Mutational analysis of a nanobody designed against a halobacterial HAD family hydrolase

The target is a hydrolase of the haloacid dehalogenase (HAD) family from Halobacteria, possibly a single domain of it.

Target sequence: MSIRIDDHDAIVYDLDGTLVRLAVNWKAAAEEATAAFAEAGVDADADLWSLLETAPEHGLADELESILAAHERRGAKRSIRLPLADRLPHRDRPVGVCSLNAESACRLALDRHDLSAHVGVVVGRDSVATHKPDPTPLLATVDRLGADPERTLFVGDSERDALTAERAGVAFAWADAVADSVPAER

Starting nanobody sequence: QVQLVESGGGSVQPGESLRLSCQASGRTFGDLAMAWYRQAPGKQRELVARISIVGLIDYGDSAWGRFTISRDNTRNTVYLQMTSLNVEDTAVYYCNGKDGLGFPPSLDKDYWGRGTQVTVSS

This is the structural model for those sequences.
């Protein structure tokens, strides 16, 4: 019935919506990002995905990343722990994080919730050249863990994560399905 | 916007089969994760089956081994094939679609059908 963590050599997790809930003010982030585009003479919609996609051709990639990372770091400092965070495997297999959030925000959230010791590799939005659902961020995570994609499980909460795993040749499980699995008591 | 219309419900005897369909209109069906939920009188709505945009399937406990979800993106339709029906399967069955490829990956946009009644009685 369910995918089991024990069937894999390494586990990679998404962060926001999977291990924690970041408290990011996305309206404020979108407003600040749109204003930065307007200052550069670019009239763009306040859709953050569209801004991420178009920023490089306008020379705004670094500025957009700086804006988003700052908002995400503030959101990380106010983040809440989700139930799956209590279920991270301990010492018997490598654990990584592969997230669309800035790497610095991912690390702050992990620190806030005492998860950093469980996570050996963090790949954030700015850690590699492409973004989920491109498979490269997940494959980089798996490679840095020293693991085999065919023996790795990616756990996430979004369709973007499922598509990333498919493209990477990595097994996928929904965060709520893993969290609802009943382990041996204790 | 997306409209979801279920069909194929009805009354059957225990042990019989039904096939539910849910046709989507509006935005791109291929970008939606699709699911079937059900709600029996006096009970909470429960997941029956879901199918991701890439074809990954997850079944609720009540559906395991008896029901099959599938999708046809060329017809904008998701199906639920139900076999070995019993009285406990009597419920209103709802089609659900989720748009989860956006950024930020925060709140899901859910679309719900009006539901179709399935009644299993001898």
């Amino acid at each position: 019935m369910s995918i089991r963590i024990d069937d894999h050599d390494a586990i990679v997790y998404d962060l926001d919506g999977t291990l924690v809930r970041l408290a990011v003010n996305w309206k404020a982030a979108a407003e600040e990002a749109t204003a930065a585009f307007a200052e550069a003479g670019v009239d763009a919609d306040a859709d953050l995905w569209s801004l991420l996609e178009t920023a490089p051709e306008h020379g705004l990639a670094d500025e957009l990343e700086s804006i988003l990372a700052a908002h995400e770091r503030r959101g990380a400092k106010r983040s809440i722990r989700l139930p799956l965070a209590d279920r991270l495997p301990h010492r018997d297999r490598p654990v990584g994080v592969c997230s669309l959030n800035a790497e610095s925000a991912c690390r702050l959230a992990l620190d806030r919730h005492d998860l950093s010791a469980h996570v050996g590799v963090v790949v954030g939005r700015d850690s590699v050249a492409t973004h989920k659902p491109d498979p490269t961020p997940l494959l980089a995570t798996v490679d840095r863990l020293g693991a085999d994609p065919e023996r790795t499980l990616f756990v996430g909460d979004s369709e973007r994560d499922a598509l990333t795993a498919e493209r990477a040749g990595v097994a996928f499980a929904w965060a709520d399905a893993v969290a609802d699995s009943v382990p041996a008591e204790r | 916007q997306v409209q979801l219309v279920e069909s194929g419900g009805g009354s059957v005897q225990p042990g019989e089969s039904l096939r539910l369909s849910c046709q989507a209109s509006g935005r791109t069906f291929g970008d939606l994760a699709m699911a079937w939920y059900r709600q029996a009188p006096g009970k909470q709505r429960e997941l029956v089956a879901r199918i991701s945009i890439v074809g990954l399937i997850d079944y609720g406990d009540s559906a395991w081994g008896r029901f099959t979800i599938s999708r046809d993106n060329t017809r904008n339709t998701v199906y639920l094939q139900m076999t070995s029906l019993n009285v406990e399967d009597t419920a209103v069955y709802y089609c659900n679609g989720k748009d989860g490829l956006g950024f930020p990956p925060s709140l899901d946009k859910d679309y719900w059908g009006r539901g179709t009644q399935v009644t299993v009685s001898s």

The site combines a hydrophobic patch around target Trp26, a helix bearing Glu159, Arg160 and Leu163, and a strand carrying Phe172 and Trp174. Nanobody numbering is sequential, and each mutant is compared with the parent sequence, the best design up to that point. All structures and effects come from prediction, and real binding may differ.

1. Computationally, p.Leu56Val binds less favorably than the parent sequence. In CDR2, Leu56 rests against target Phe172, whereas the mutant cannot be placed reliably on the target. Valine may be too short to maintain this hydrophobic contact.

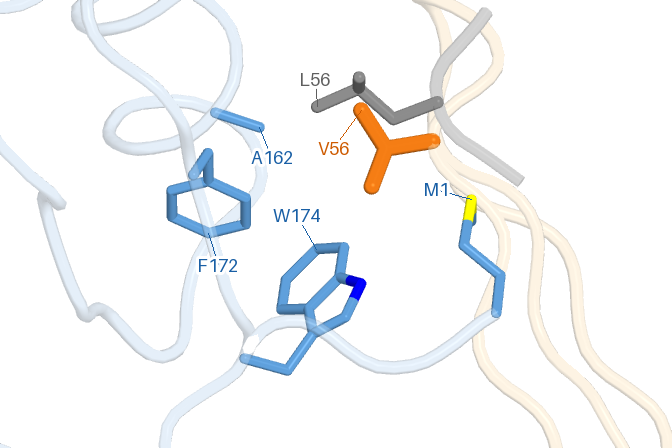
The p.Leu56Val mutation near target Ala162, Phe172 and Trp174, with the old side chain gray, the new one orange and target residues blue. Dashes in these pictures mark polar contacts in a single prediction; some don't hold up in repeat predictions, and the text doesn't count them.

2. Predicted binding after p.Ala33His + p.Phe103Leu + p.Pro104Ile is worse than that of the parent sequence. Ala33 in CDR1 originally touches target Glu159. In CDR3, Phe103 lies among target Trp26, Leu48, Trp49, Leu52 and Leu100, and Pro104 also meets Trp26. The mutant has no dependable binding geometry. Losing the aromatic ring or proline's rigidity could matter, as could the added histidine bulk, but their effects cannot be separated.

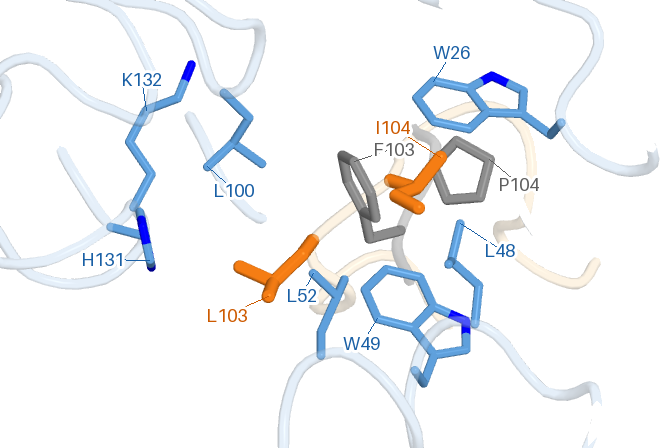
The p.Phe103Leu and p.Pro104Ile mutations beside target Trp26, Leu48, Trp49, Leu52 and Leu100.

3. In terms of modelled binding, p.Leu101Val is a step backward. Leu101 in CDR3 lies against target Arg160 and forms a backbone hydrogen bond with it, while the mutant's placement is uncertain. A shorter side chain probably reaches the arginine's aliphatic stem less well.

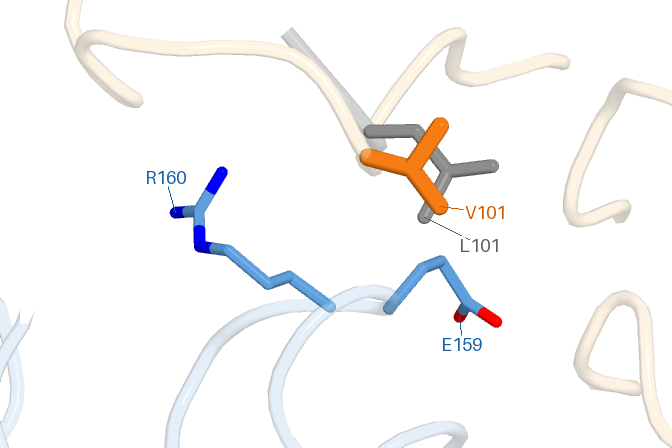
The p.Leu101Val mutation beside target Glu159 and Arg160.

4. The p.Ser106Glu variant is predicted to stabilize binding and becomes the parent sequence. Ser106 in CDR3 has no persistent partner, but glutamate forms a salt bridge with target Arg21 and leans on Trp26. These gains apparently outweigh the like charge of nearby target Asp16. Nanobody Ser52 also gains contact with target Trp174, and Gly100 a backbone-to-backbone hydrogen bond with target Arg160.

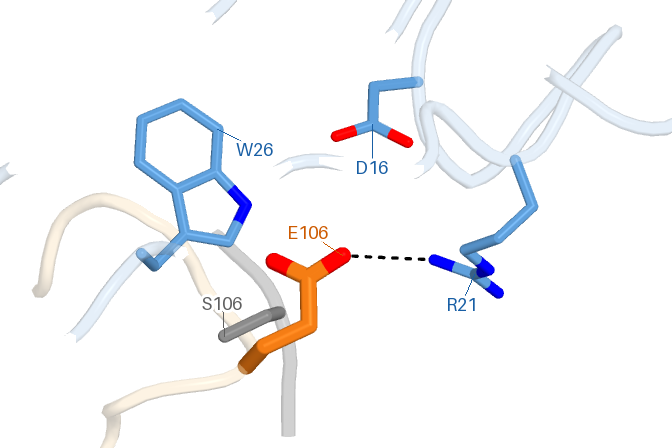
The p.Ser106Glu mutation with target Asp16, Arg21 and Trp26.

5. In the model, p.Val54Leu compares unfavorably with the parent sequence. Val54 in CDR2 sits against target Leu163 and Glu166, and no convincing complex emerges with leucine. The space against this helix may be too shallow for a longer side chain.

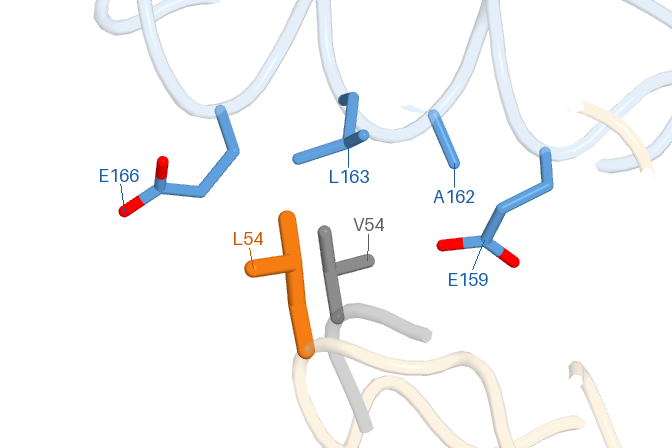
The p.Val54Leu mutation facing target Ala162, Leu163 and Glu166.

6. Binding after p.Ala33Thr is expected to be weaker. Threonine turns alanine's simple contact with target Glu159 into a hydrogen bond, and nanobody Leu101 and Glu106 gain interactions. However, Val54 loses target Leu163, and Leu101 loses its backbone hydrogen bond to target Arg160. The new polar contact seems not to repay these losses.

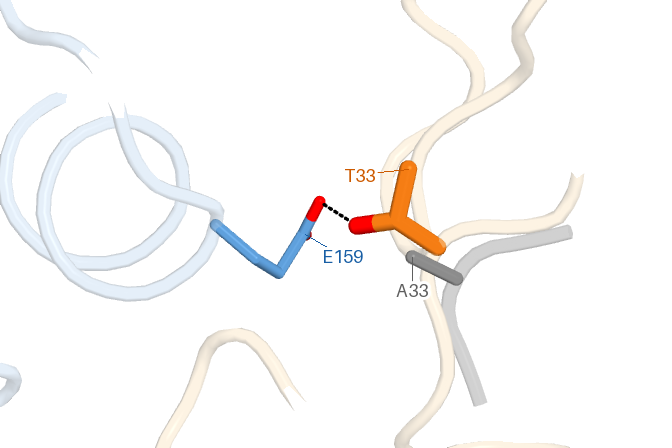
The p.Ala33Thr mutation next to target Glu159.

7. For predicted binding, p.Arg50Ile + p.Ile53Thr + p.Asp58Ser is an improvement, and all three CDR2 mutations are carried forward. Ile50 retains arginine's contact with target Trp174. Thr53 gives up target Leu163 but adds a side-chain hydrogen bond to Glu159 alongside the existing backbone one. Ser58 removes a negative charge near target Asp176 and meets Trp174. The nanobody shifts, bringing framework Tyr37 and Leu47 onto target Asp176 and moving Ala33 from Glu159 to Trp174, while Ser52 and Gly100 lose their recent contacts. Reduced repulsion and added hydrogen bonding plausibly help, although no single mutation can be credited.

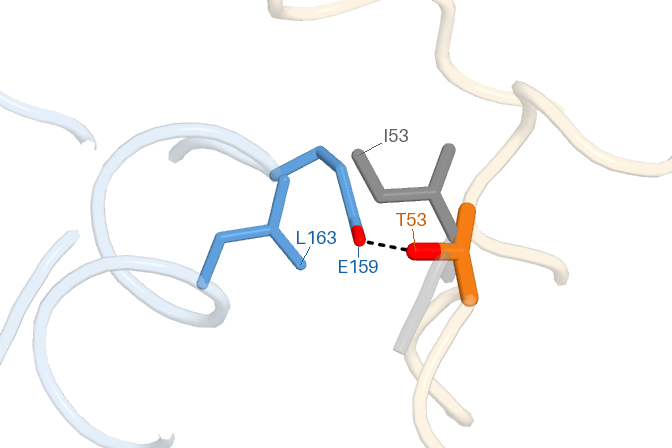
The p.Ile53Thr mutation with target Glu159 and Leu163.

8. The p.Leu101Met variant is computed to strengthen binding and enters the parent sequence. Both residues lie against target Glu159 and Arg160, but the backbone hydrogen bond, now made to Trp49 in the parent, returns to Arg160. Nanobody Gly102 loses its own bond to Arg160, and Phe103 exchanges target Leu48 for Leu100. Long, flexible methionine may follow the stems of the charged residues more closely, consistent with the poorer result for valine.

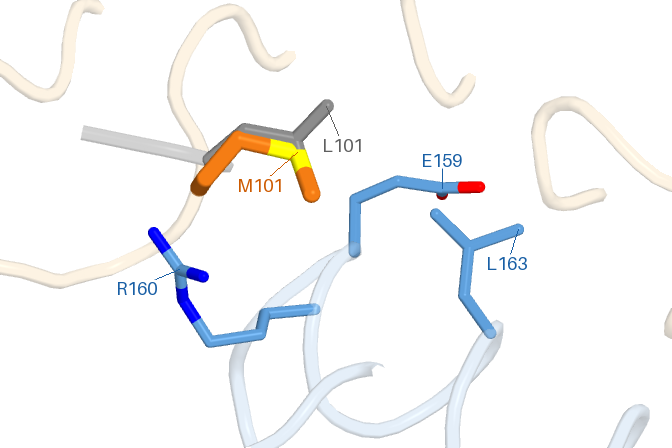
The p.Leu101Met mutation with target Glu159, Arg160 and Leu163.

9. Computationally, p.Glu106Leu binds far less favorably than the parent sequence. By this stage Glu106 shows only its contact with target Trp26, which leucine preserves, and the nanobody even gains contacts elsewhere. The contacts therefore do not explain the drop, though the carboxylate may supply useful charge or solvation.

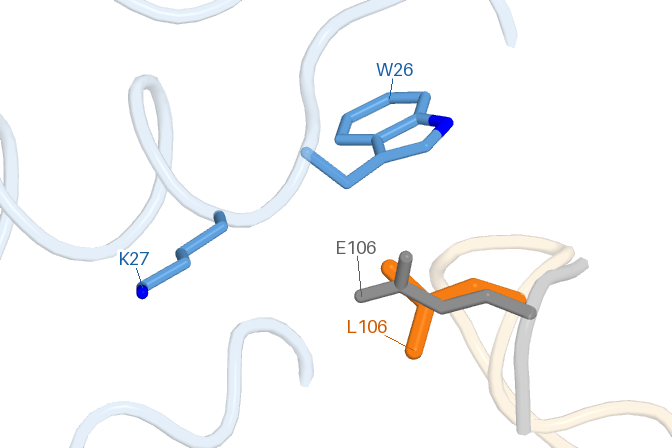
The p.Glu106Leu mutation beside target Trp26 and Lys27.

10. Modelled binding after p.Leu107Lys is worse. At this CDR3 position, both side chains only graze target Asp47, so the added positive charge yields no salt bridge. Nanobody Tyr59 loses target Met1, while Asp61, Gly100 and Met101 gain contacts, leaving the cause unclear.

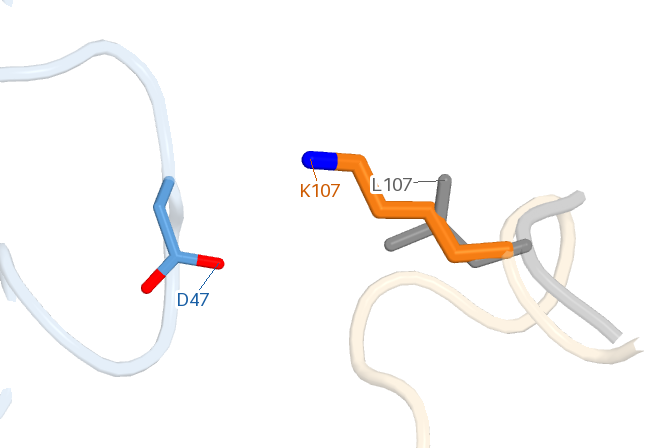
The p.Leu107Lys mutation near target Asp47.

11. In terms of predicted binding, p.Leu56Ile is neither a gain nor a loss, and leucine is retained. Leu56 now contacts target Ala162 and Glu166. Isoleucine keeps Ala162 and trades Glu166 for Phe172, while nanobody Ser52 regains target Trp174. Together with the earlier valine mutant, this suggests that size matters more here than branching.

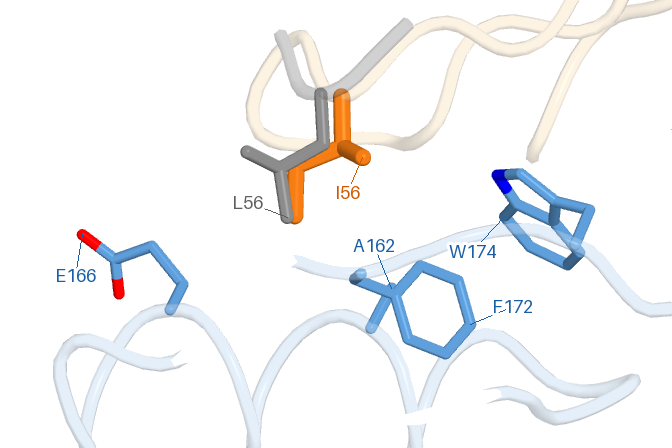
The p.Leu56Ile mutation among target Ala162, Glu166, Phe172 and Trp174.

12. The p.Ser58Tyr variant is predicted to destabilize binding strongly. Ser58 nestles against target Trp174 and hydrogen-bonds to its backbone, whereas the mutant finds no well-defined position. Tyrosine also has a hydroxyl, but its ring probably cannot fit so close to the strand.

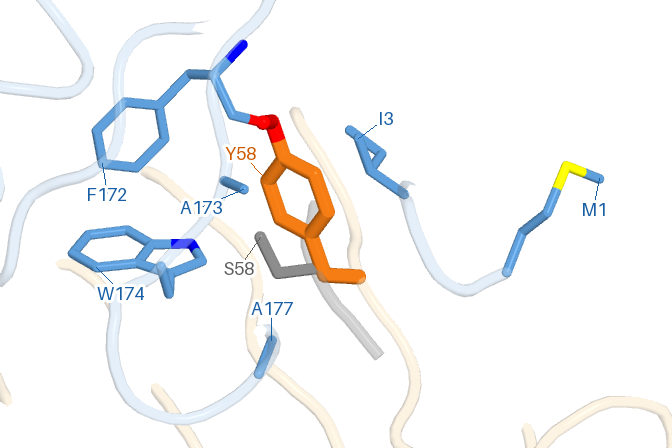
The p.Ser58Tyr mutation near target Phe172, Ala173, Trp174 and Ala177.

13. In the model, p.Val54Met compares very unfavorably with the parent sequence. Methionine keeps valine's partners, target Leu163 and Glu166. Despite gains elsewhere, nanobody Leu56 loses target Ala162 and Ser58 loses its hydrogen bond to the Trp174 backbone. As with leucine, extra length may push CDR2 out of place.

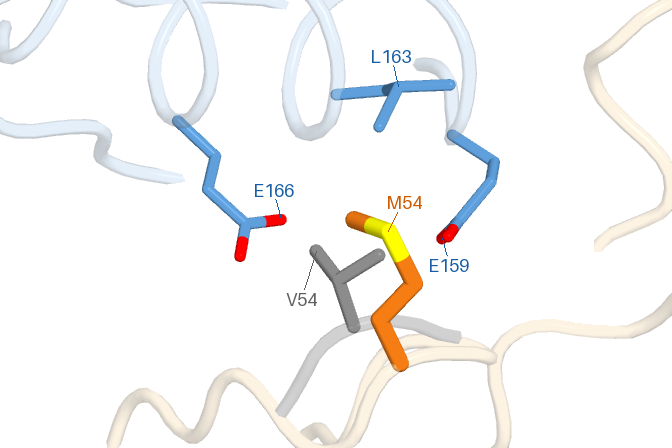
The p.Val54Met mutation facing target Glu159, Leu163 and Glu166.

14. Expected binding after p.Ala33Val is on par with that of the parent sequence, which keeps alanine. Valine preserves the contact with target Trp174 and also reaches Glu159. A small nonpolar addition thus appears tolerable, although the similarly sized threonine was examined before the nanobody shifted, which limits comparison.

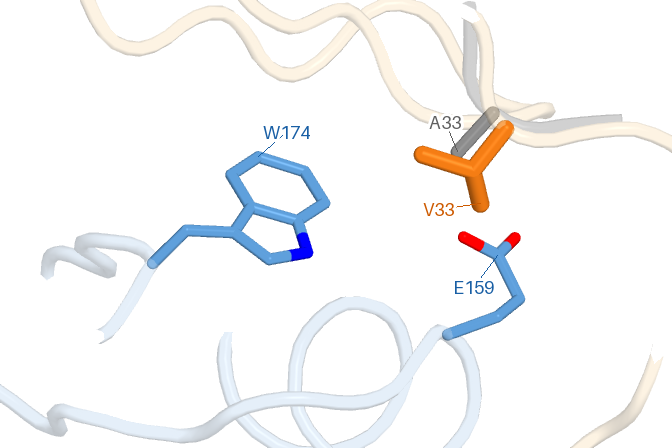
The p.Ala33Val mutation with target Glu159 and Trp174.

15. For computed binding, p.Ser58Met + p.Met101Glu + p.Phe103Ile is a large step backward. Met58 spreads across target Ile3, Ala173, Trp174 and Ala177 but lacks serine's hydrogen bond. Glu101 only brushes target Arg160 despite their opposite charges, losing methionine's interactions. Ile103 meets target Trp49 in place of Trp26, Leu52 and Leu100. The nanobody also moves, loosening Val54, Leu56 and Tyr59. Any of the three mutations could be responsible.

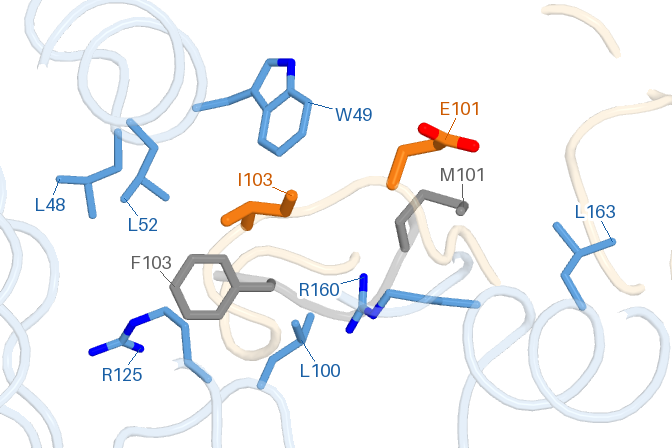
The p.Phe103Ile and p.Met101Glu mutations with target Trp49, Leu52, Leu100 and Arg160.

16. The p.Ile57Tyr variant is predicted to be neutral for binding and is not retained. Ile57 in CDR2 has no lasting target contact, and tyrosine scarcely reaches target Trp174, while nanobody Tyr37 loses its hydrogen bond to target Asp176. The position appears peripheral.

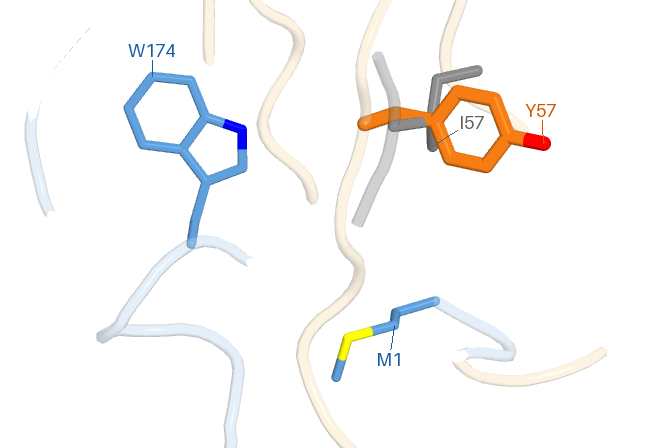
The p.Ile57Tyr mutation near target Met1 and Trp174.

The best design overall carries p.Arg50Ile + p.Ile53Thr + p.Asp58Ser + p.Leu101Met + p.Ser106Glu. It is predicted to bind far better than the starting nanobody, with a confidently modelled interface.

Final nanobody sequence: QVQLVESGGGSVQPGESLRLSCQASGRTFGDLAMAWYRQAPGKQRELVAIISTVGLISYGDSAWGRFTISRDNTRNTVYLQMTSLNVEDTAVYYCNGKDGMGFPPELDKDYWGRGTQVTVSS

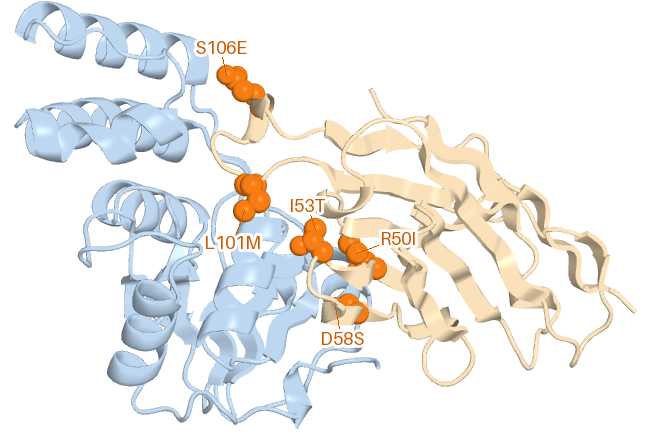
The final complex, with the target pale blue, the nanobody pale orange and side chains that differ from the start as orange spheres.

The predictions favor a binder that covers all three parts of the site. Along the target helix, they favor hydrogen-bonding Thr53 at Glu159, compact Val54 at Leu163, leucine or isoleucine at 56 against Ala162, and long, uncharged Met101 along Arg160. Around target Trp174, they favor alanine or valine at 33, hydrophobic Ile50 and a small hydroxyl at 58, with framework Tyr37 and Leu47 meeting Asp176. The target's Trp26 patch is covered by aromatic Phe103, Pro104 and Pro105, with glutamate preferred at 106. The choices at 50, 53, 103 and 104 rest only on combined mutants, and Tyr37, Leu47 and Pro105 are never varied.

The predictions disfavor shortening positions 56 or 101, enlarging 54 or 58, and placing leucine at 106, lysine at 107 or, at least in the earlier orientation, threonine at 33. They also suggest that a new contact is worth little if it displaces the hydrogen bonds and close packing of its neighbors.